The chemical problem at this site was to cover an uneven surface, where aromatic rings and small helical side chains lay among polar groups and loops. A binder had to bury the nonpolar parts without leaving the polar ones short of partners. The target was the Activator of Hsp90 ATPase homologue 1/2-like C-terminal domain-containing protein from Paenibacillaceae, and the binder was a 70-residue minibinder.

Target sequence: MKELKYDFYVGGTPEQVWESLISPEMVKQIYYGSVIRSSFQIGERFEYVGPGAEGPETLHVFGTLLELTPQKALRFTHKVGPSYLKGGENHESRISWLLEPVGGCTKLTLLHDEWHPDDPSYGPSDNAWPQIMSNIKTLVETGRTLDFGSF

Starting binder sequence: GKLTPEELAKVKELMKKAAKEDGYEVTDEEIQDFYEYELSGGGAEAKHFFGPILIYMRLLLKRALREVRQ

The two are predicted to dock like this:
Amino acid sequence: MKELKYDFYVGGTPEQVWESLISPEMVKQIYYGSVIRSSFQIGERFEYVGPGAEGPETLHVFGTLLELTPQKALRFTHKVGPSYLKGGENHESRISWLLEPVGGCTKLTLLHDEWHPDDPSYGPSDNAWPQIMSNIKTLVETGRTLDFGSF
Amino acid sequence: GKLTPEELAKVKELMKKAAKEDGYEVTDEEIQDFYEYELSGGGAEAKHFFGPILIYMRLLLKRALREVRQ
């Protein structure tokens, strides 16, 4: 499977962008009420939990924390939580958030790789990551997320 | 806004077709729960979806609505 890779340039420092990836307040806005649940120790569980099919603390995503270098790299493995399995096998992939200062802004890279060819999350992720990253950029630069409107 | 039963049925058909083209299976129940979440303006629980999937479902819904309402 081809890796998913997106590079965005965000008007802000690596510290400001890093907060959008870690801070419960900002993560909750970007991930629609979900936050990270983790000891932040390399090799231990790294989870996203929030409202969902199993109640207000539904396990949406879980994996192992691979790298945590403040303002530079956040890397973890990724599996969907049990509520997303439809009788099929779960599959693992890897998510890397990479930050690099570039003049007065920060280059934010999302790399989603190590895909199993049968992982049903590939197509949805390919469609979703640019919107998520656009929201991160707008939240850091303006203090508000993008308004995609109601239907 | 709120869809008639006929409109919702067509929306479900279009969303399932579009998802399948991306290698993703979504059920009528999942679409129903997502539709109710969107109607509430995000106040109802998003019973089946986490951020990336929720965003993807919104893209599918808006595409389907454009077709049904045209």
């Amino acid at each position: 499977m081809k890796e998913l890779k997106y590079d965005f340039y965000v008007g802000g420092t690596p510290e400001q962008v890093w907060e959008s990836l870690i801070s419960p307040e900002m993560v909750k806005q970007i991930y629609y009420g979900s936050v990270i649940r983790s000891s932040f120790q390399i090799g231990e569980r790294f989870e996203y939990v929030g409202p969902g099919a199993e109640g207000p603390e539904t396990l949406h995503v879980f994996g192992t924390l691979l790298e945590l270098t403040p303002q530079k790299a956040l890397r973890f493995t990724h599996k969907v939580g049990p509520s997303y399995l439809k009788g099929g096998e779960n599959h693992e992939s890897r998510i890397s958030w990479l930050l690099e200062p570039v003049g007065g802004c920060t280059k934010l890279t999302l790399l989603h790789d190590e895909w199993h060819p049968d992982d049903p999350s590939y197509g949805p992720s390919d469609n979703a990551w640019p919107q998520i990253m656009s929201n991160i950029k707008t939240l850091v630069e303006t203090g508000r997320t993008l308004d995609f409107g109601s239907f | 806004g709120k869809l008639t039963p006929e409109e919702l049925a067509k929306v479900k058909e279009l969303m399932k077709k579009a998802a399948k083209e991306d290698g993703y299976e979504v059920t009528d129940e999942e679409i129903q729960d997502f539709y109710e979440y969107e109607l509430s303006g995000g106040g109802a629980e998003a019973k089946h979806f986490f951020g990336p999937i929720l965003i993807y479902m919104r893209l599918l819904l808006k595409r389907a609505l454009r077709e049904v309402r045209q």

All structures and changes in binding described here were predicted by computation, and none was measured. Each mutant was made from the current lead, meaning the best design up to that point, and was compared with it. Replacements always refer to binder residues.

## Mutant 1: p.Leu54Phe

The p.Leu54Phe mutant and the starting design were predicted to bind about equally well. Leucine and phenylalanine both lay against target Tyr32 from helix 3. Binder Pro52 lost contact with target Tyr31, and binder Arg58 lost its hydrogen bond to target Tyr32, at no evident net cost. The starting design remained the current lead.

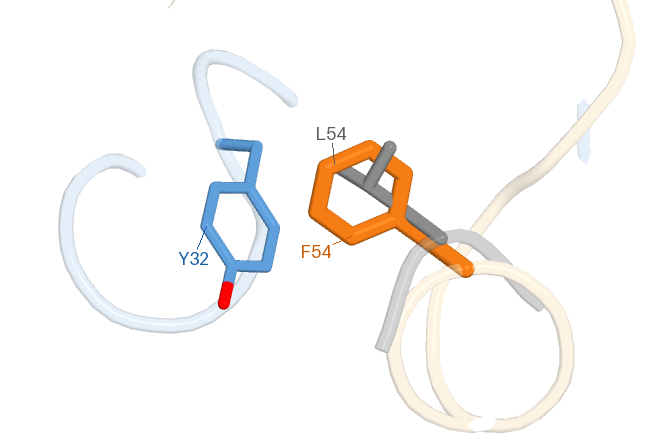
The p.Leu54Phe replacement beside target Tyr32, with the old side chain in gray, the new one in orange and the target in blue. Here and below, any dashes link polar atoms that lie close in one sampled model; the description keeps to bonds found in a majority of the models.

## Mutant 2: p.Asp22Leu

The predicted outcome for p.Asp22Leu was a loss of binding. Asp22, in helix 1, had only grazed target Gly123, Pro124 and Asn127, and the leucine mutant could not be placed reliably. A polar group may have suited this edge, although such light contacts did little to explain the loss. Aspartate stayed.

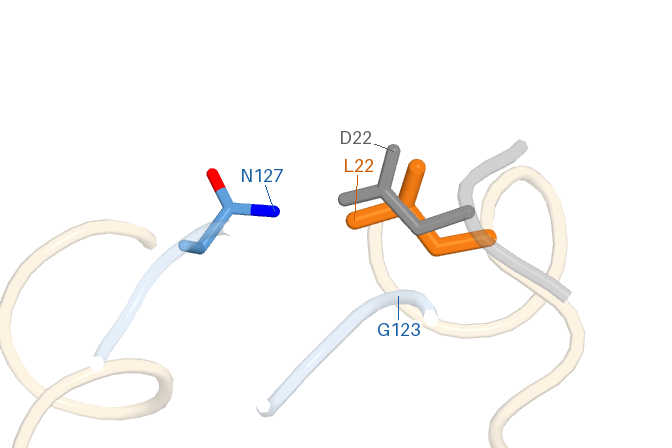
The p.Asp22Leu replacement with target Gly123 and Asn127.

## Mutant 3: p.Phe50Tyr + p.Tyr56Arg

With p.Phe50Tyr + p.Tyr56Arg, the modelled complex weakened greatly. The binder's loop residue Phe50 had nestled among target Tyr31, Ser34, Tyr48, His60, Val61 and Tyr84, while Tyr56 in helix 3 had rested on target Pro124 and Asn127. The mutant gave no dependable bound structure and was dropped. The effects of the added hydroxyl and the new positive charge could not be separated.

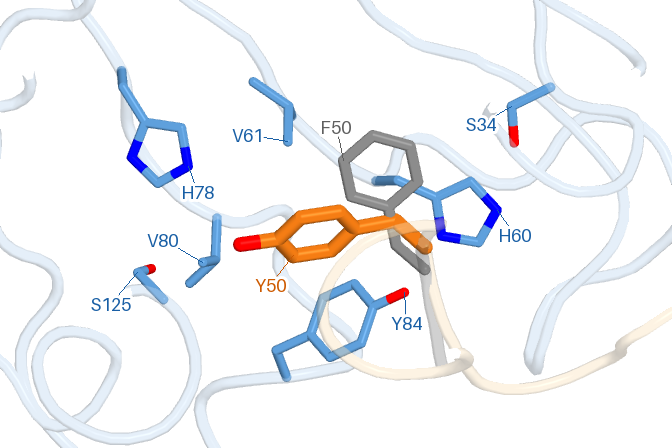
The p.Phe50Tyr replacement among target residues including Ser34, His60, Val61 and Tyr84.

## Mutant 4: p.Phe50Ala

Relative to the current lead, p.Phe50Ala was predicted to be roughly neutral for binding. Alanine still touched target His60 and Tyr84 but no longer reached Tyr31, Ser34, Tyr48 or Val61, and backbone hydrogen bonds to target Tyr84 and Ala53 disappeared. Despite its extensive contacts, the ring apparently brought little net benefit from this position. The lead was unchanged.

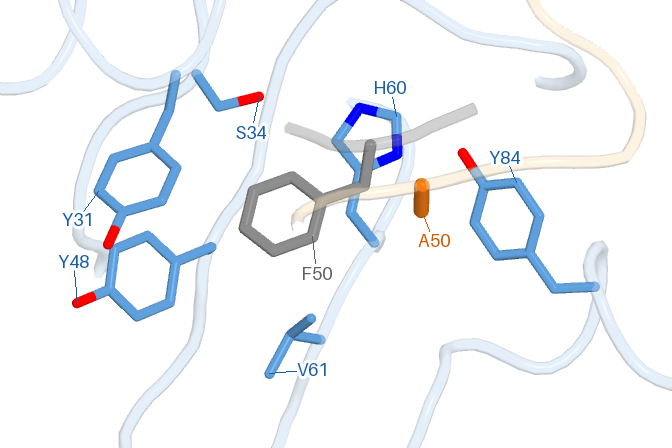
The p.Phe50Ala replacement with target Tyr31, Ser34, Tyr48, His60, Val61 and Tyr84.

## Mutant 5: p.Pro52Leu + p.Leu59Ile

The p.Pro52Leu + p.Leu59Ile mutant was predicted to bind more tightly than the current lead. In helix 3, Pro52 had touched target Tyr31 and Ile132, whereas leucine reached target Ala128 and Trp129. Ile59 kept the contact with target Asn127 and added Gln131. A closer nonpolar fit along this target helix was a plausible cause, but neither replacement was tested alone. Both were carried forward.

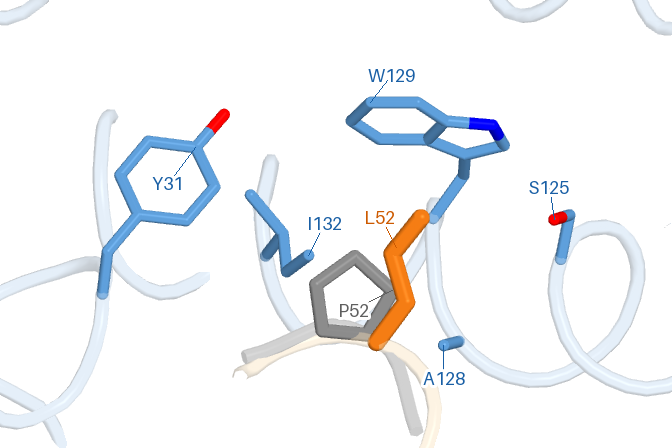
The p.Pro52Leu replacement with target Tyr31, Ser125, Ala128, Trp129 and Ile132.

## Mutant 6: p.Val26Trp

For p.Val26Trp, the computed result was a loss against the new lead. Both side chains merely brushed target Lys86 from a binder loop, so the large indole found little to cover. The backbones of binder Ala46 and Phe49 gained hydrogen bonds to target Ala53 and Tyr84, respectively. These contacts did not explain the decline, and valine was retained.

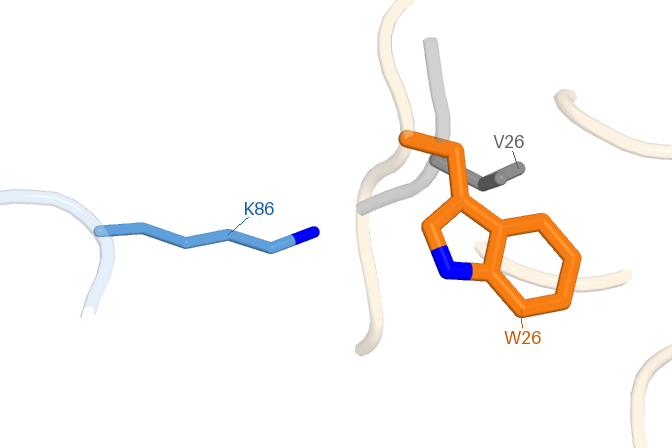
The p.Val26Trp replacement near target Lys86.

## Mutant 7: p.Ala46Leu

After p.Ala46Leu, the complex was expected to hold about as well as before. This loop position skimmed target Gly52 with either residue. The added hydrocarbon found no new partner and was not kept.

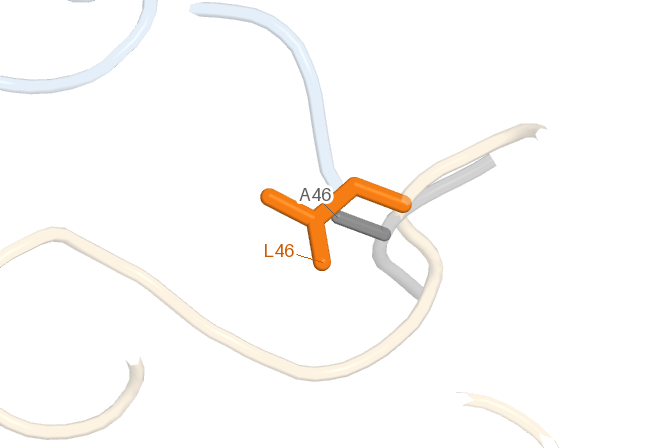
The p.Ala46Leu replacement, with no target residue near enough to be drawn.

## Mutant 8: p.Tyr56Ile

The p.Tyr56Ile replacement was predicted to be severely detrimental to binding. Tyrosine had covered target Pro124 and Asn127, and with isoleucine no reliable arrangement of the complex emerged. Aromatic faces often stack well on proline rings, an interaction that a short, branched side chain probably could not reproduce. Tyrosine stayed.

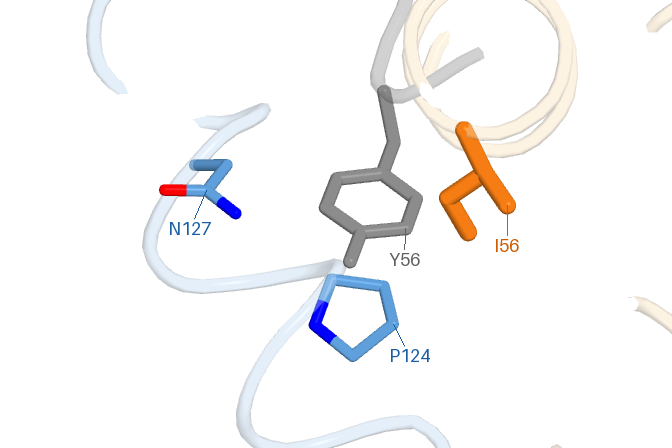
The p.Tyr56Ile replacement with target Pro124 and Asn127.

## Mutant 9: p.Phe50Asp

Compared with the current lead, the p.Phe50Asp mutant had tighter predicted binding. Aspartate gave up target Tyr31, Tyr48 and Val61 but stayed against His60 and Tyr84 and preserved the backbone hydrogen bond to the latter. It also touched target Gly52 and formed hydrogen bonds to target Ser83 and the Ala53 backbone. Elsewhere, binder Asp22 settled against target Gly123.

Since removing the ring with alanine had been neutral in an earlier lead, the gain probably came from the new polar interactions. This mutant became the current lead.

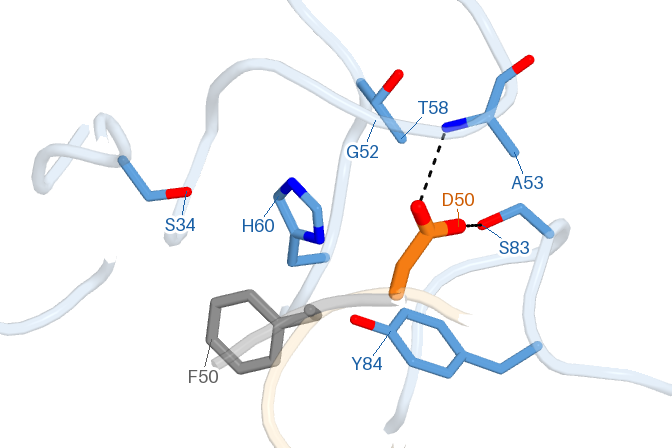
The p.Phe50Asp replacement among target residues including Gly52, Ala53, His60, Ser83 and Tyr84.

## Mutant 10: p.Ile53Asn

The modelled binding outcome for p.Ile53Asn was a loss. From helix 3, isoleucine had spanned target Tyr84 and Pro124, but asparagine reached only Tyr84. Losing nonpolar cover on the proline seemingly outweighed a hydrogen bond gained between binder Arg58 and target Tyr32. The replacement was discarded.

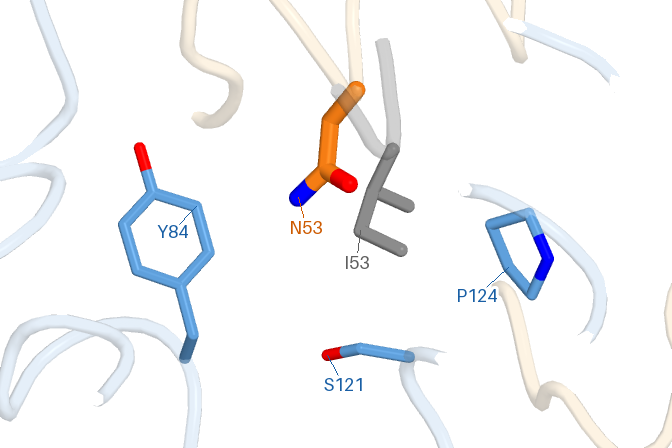
The p.Ile53Asn replacement with target Tyr84, Ser121 and Pro124.

## Mutant 11: p.Leu39Val

With p.Leu39Val, the predicted strength of the complex stayed about the same. The shorter valine still reached target Phe151 from helix 2, suggesting that leucine's extra length mattered little. The lead kept leucine.

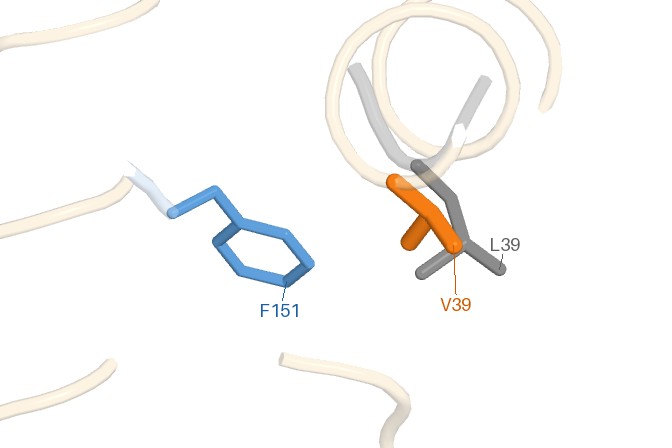
The p.Leu39Val replacement beside target Phe151.

## Mutant 12: p.Gly51Phe

Relative to the current lead, p.Gly51Phe was predicted to be highly beneficial for binding. Glycine, in helix 3, had offered only a backbone hydrogen bond to target Tyr84. Phenylalanine fitted against target Tyr31, Ser34, Tyr48, His60 and Val61, with its backbone bonded to His60. Binder Leu52 gained target Pro124 and Ser125 while leaving Ile132, binder Tyr24 gained target Lys86, and binder Asp50 lost its backbone bond to target Tyr84.

The new ring occupied much the same patch that binder Phe50 had once covered. It may have buried that surface more effectively from the helix, while allowing aspartate to remain next door. The replacement was carried forward.

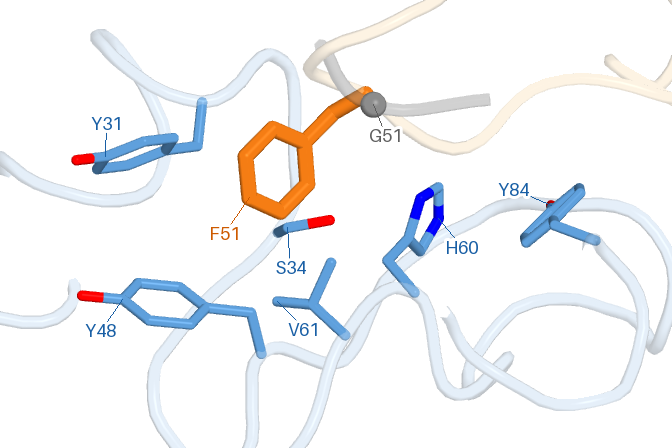
The p.Gly51Phe replacement with target Tyr31, Ser34, Tyr48, His60, Val61 and Tyr84.

## Mutant 13: p.Ile53Phe

The p.Ile53Phe mutant and the current lead had similar computed binding. Phenylalanine maintained isoleucine's contact with target Pro124 and added Ser121, although binder Leu52 lost its own contact with that proline. Taken with the asparagine result, this suggested that nonpolar character mattered more here than exact shape. Isoleucine was retained.

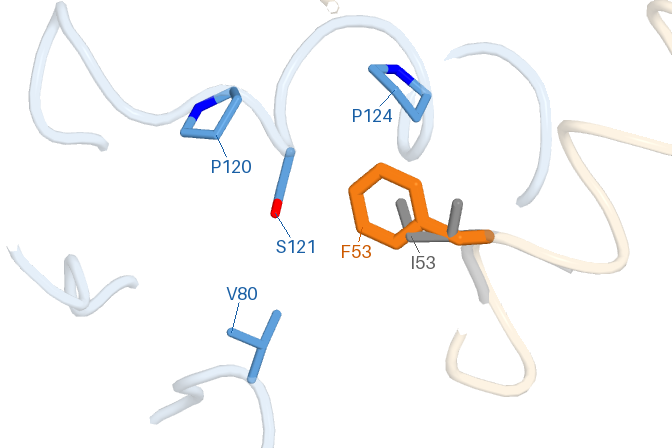
The p.Ile53Phe replacement with target Val80, Pro120, Ser121 and Pro124.

## Mutant 14: p.Tyr56Ile

Repeated in the lead carrying Asp50 and Phe51, p.Tyr56Ile gave a large predicted loss. Without the ring over target Pro124 and Asn127, the binder again could not be positioned with confidence. The improvements nearby evidently did not compensate, and the mutant was dropped.

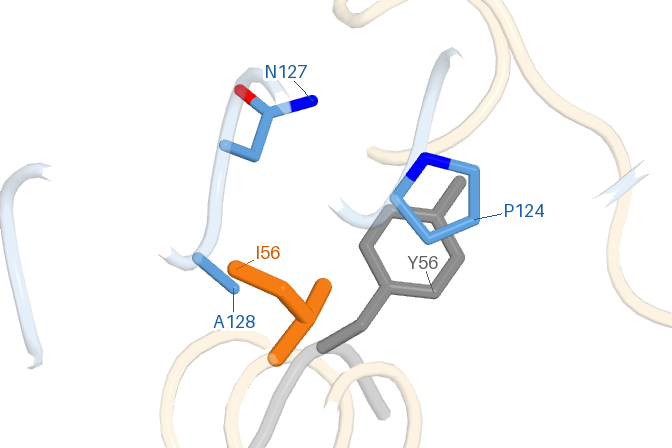
The p.Tyr56Ile replacement with target Pro124, Asn127 and Ala128.

## Mutant 15: p.Tyr56Phe

Following p.Tyr56Phe, the modelled complex remained about as strong as before. Phenylalanine lay on target Pro124 and Asn127 as tyrosine had, and binder Ile55 picked up target Gln131. The hydroxyl thus appeared dispensable, pointing to the ring as the useful part. The lead did not change.

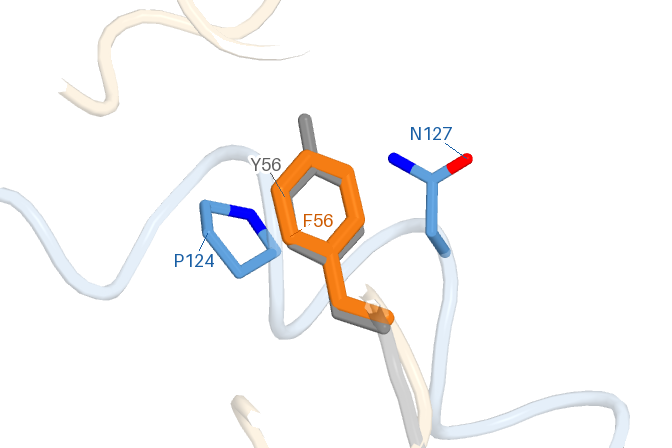
The p.Tyr56Phe replacement with target Pro124 and Asn127.

## Mutant 16: p.Leu39Lys

The p.Leu39Lys replacement was expected to be about neutral for binding. Lysine made no lasting contact with the target, where leucine had touched target Phe151. That contact was apparently expendable, perhaps because other binder residues also met the same ring. Lysine was not adopted.

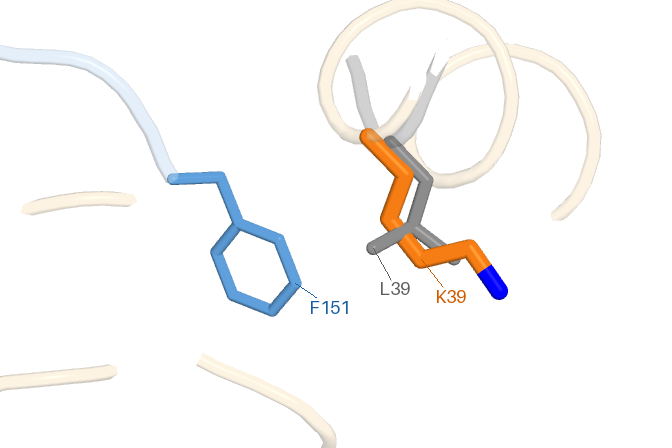
The p.Leu39Lys replacement near target Phe151.

## Mutant 17: p.Gly1Trp

The p.Gly1Trp mutant was predicted to bind much like the current lead. At the binder's N-terminus, a hydrogen bond to the backbone of target Phe151 gave way to packing against that residue. Binder Arg58 and Lys62 also met it while Tyr35 and Leu39 withdrew, and Lys62 bonded to the backbone of target Ser150. The exchanges seemed to cancel, and glycine stayed.

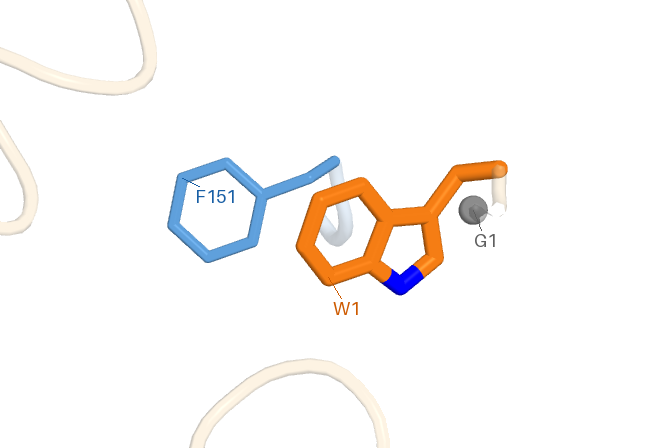
The p.Gly1Trp replacement beside target Phe151.

## Mutant 18: p.Leu39Glu + p.Tyr56Phe

The computed outcome for p.Leu39Glu + p.Tyr56Phe was a wash. Glutamate still touched target Phe151, presumably through its methylene groups, and phenylalanine preserved the contacts with target Pro124 and Asn127. This agreed with the earlier tolerance for charge at position 39 and for phenylalanine at 56. Neither replacement was kept.

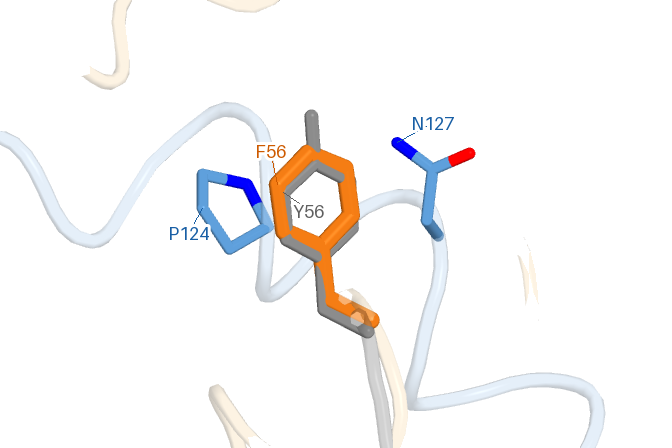
The p.Tyr56Phe replacement of this pair, with target Pro124 and Asn127.

## Mutant 19: p.Leu39Ile + p.Tyr56Gln

Owing to p.Leu39Ile + p.Tyr56Gln, the predicted complex weakened sharply. Ile39 had no persistent target contact, and Gln56 held target Pro124 but lost Asn127. The binder shifted, taking its Asp22 off target Gly123 and its Tyr24 off target Lys86 and Pro120, with new contacts forming at target Gly52, Ser150 and Phe151. Neither replacement was isolated, but earlier mutants made the missing ring the likelier cause. The pair was discarded.

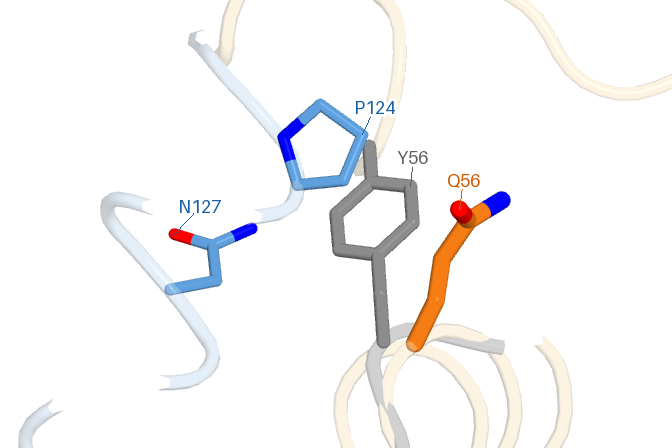
The p.Tyr56Gln replacement with target Pro124 and Asn127.

## The final design and what the predictions favored

The best design overall was mutant 12, carrying p.Phe50Asp + p.Gly51Phe + p.Pro52Leu + p.Leu59Ile. Its interface was modelled confidently, and its predicted binding was far better than that of the start.

Final binder sequence: GKLTPEELAKVKELMKKAAKEDGYEVTDEEIQDFYEYELSGGGAEAKHFDFLILIYMRILLKRALREVRQ

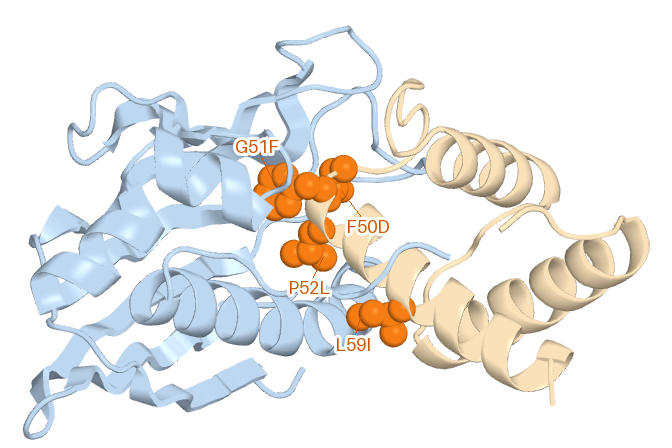
The whole final complex, with the target in pale blue, the binder in pale orange and side chains that differ from the start as orange spheres.

The predictions favored an interface carried by binder helix 3, with phenylalanine at 51 against the target patch around Tyr31, Tyr48 and His60, and tyrosine or phenylalanine at 56 over target Pro124 and Asn127. Nonpolar neighbors supported these rings: isoleucine or phenylalanine at 53, and Leu52 with Ile59, which were favored as a pair. Aspartate was preferred at loop position 50, although the hydrogen bonds it first made were not seen in the final model.

Around target Phe151, the binder tolerated changes in size or charge without predicted benefit, and extra bulk at its loop positions 26 and 46 was harmful or idle, respectively. The other changes to avoid were leucine in place of binder Asp22, a polar residue such as asparagine at 53 and, above all, removal of the aromatic ring at 56.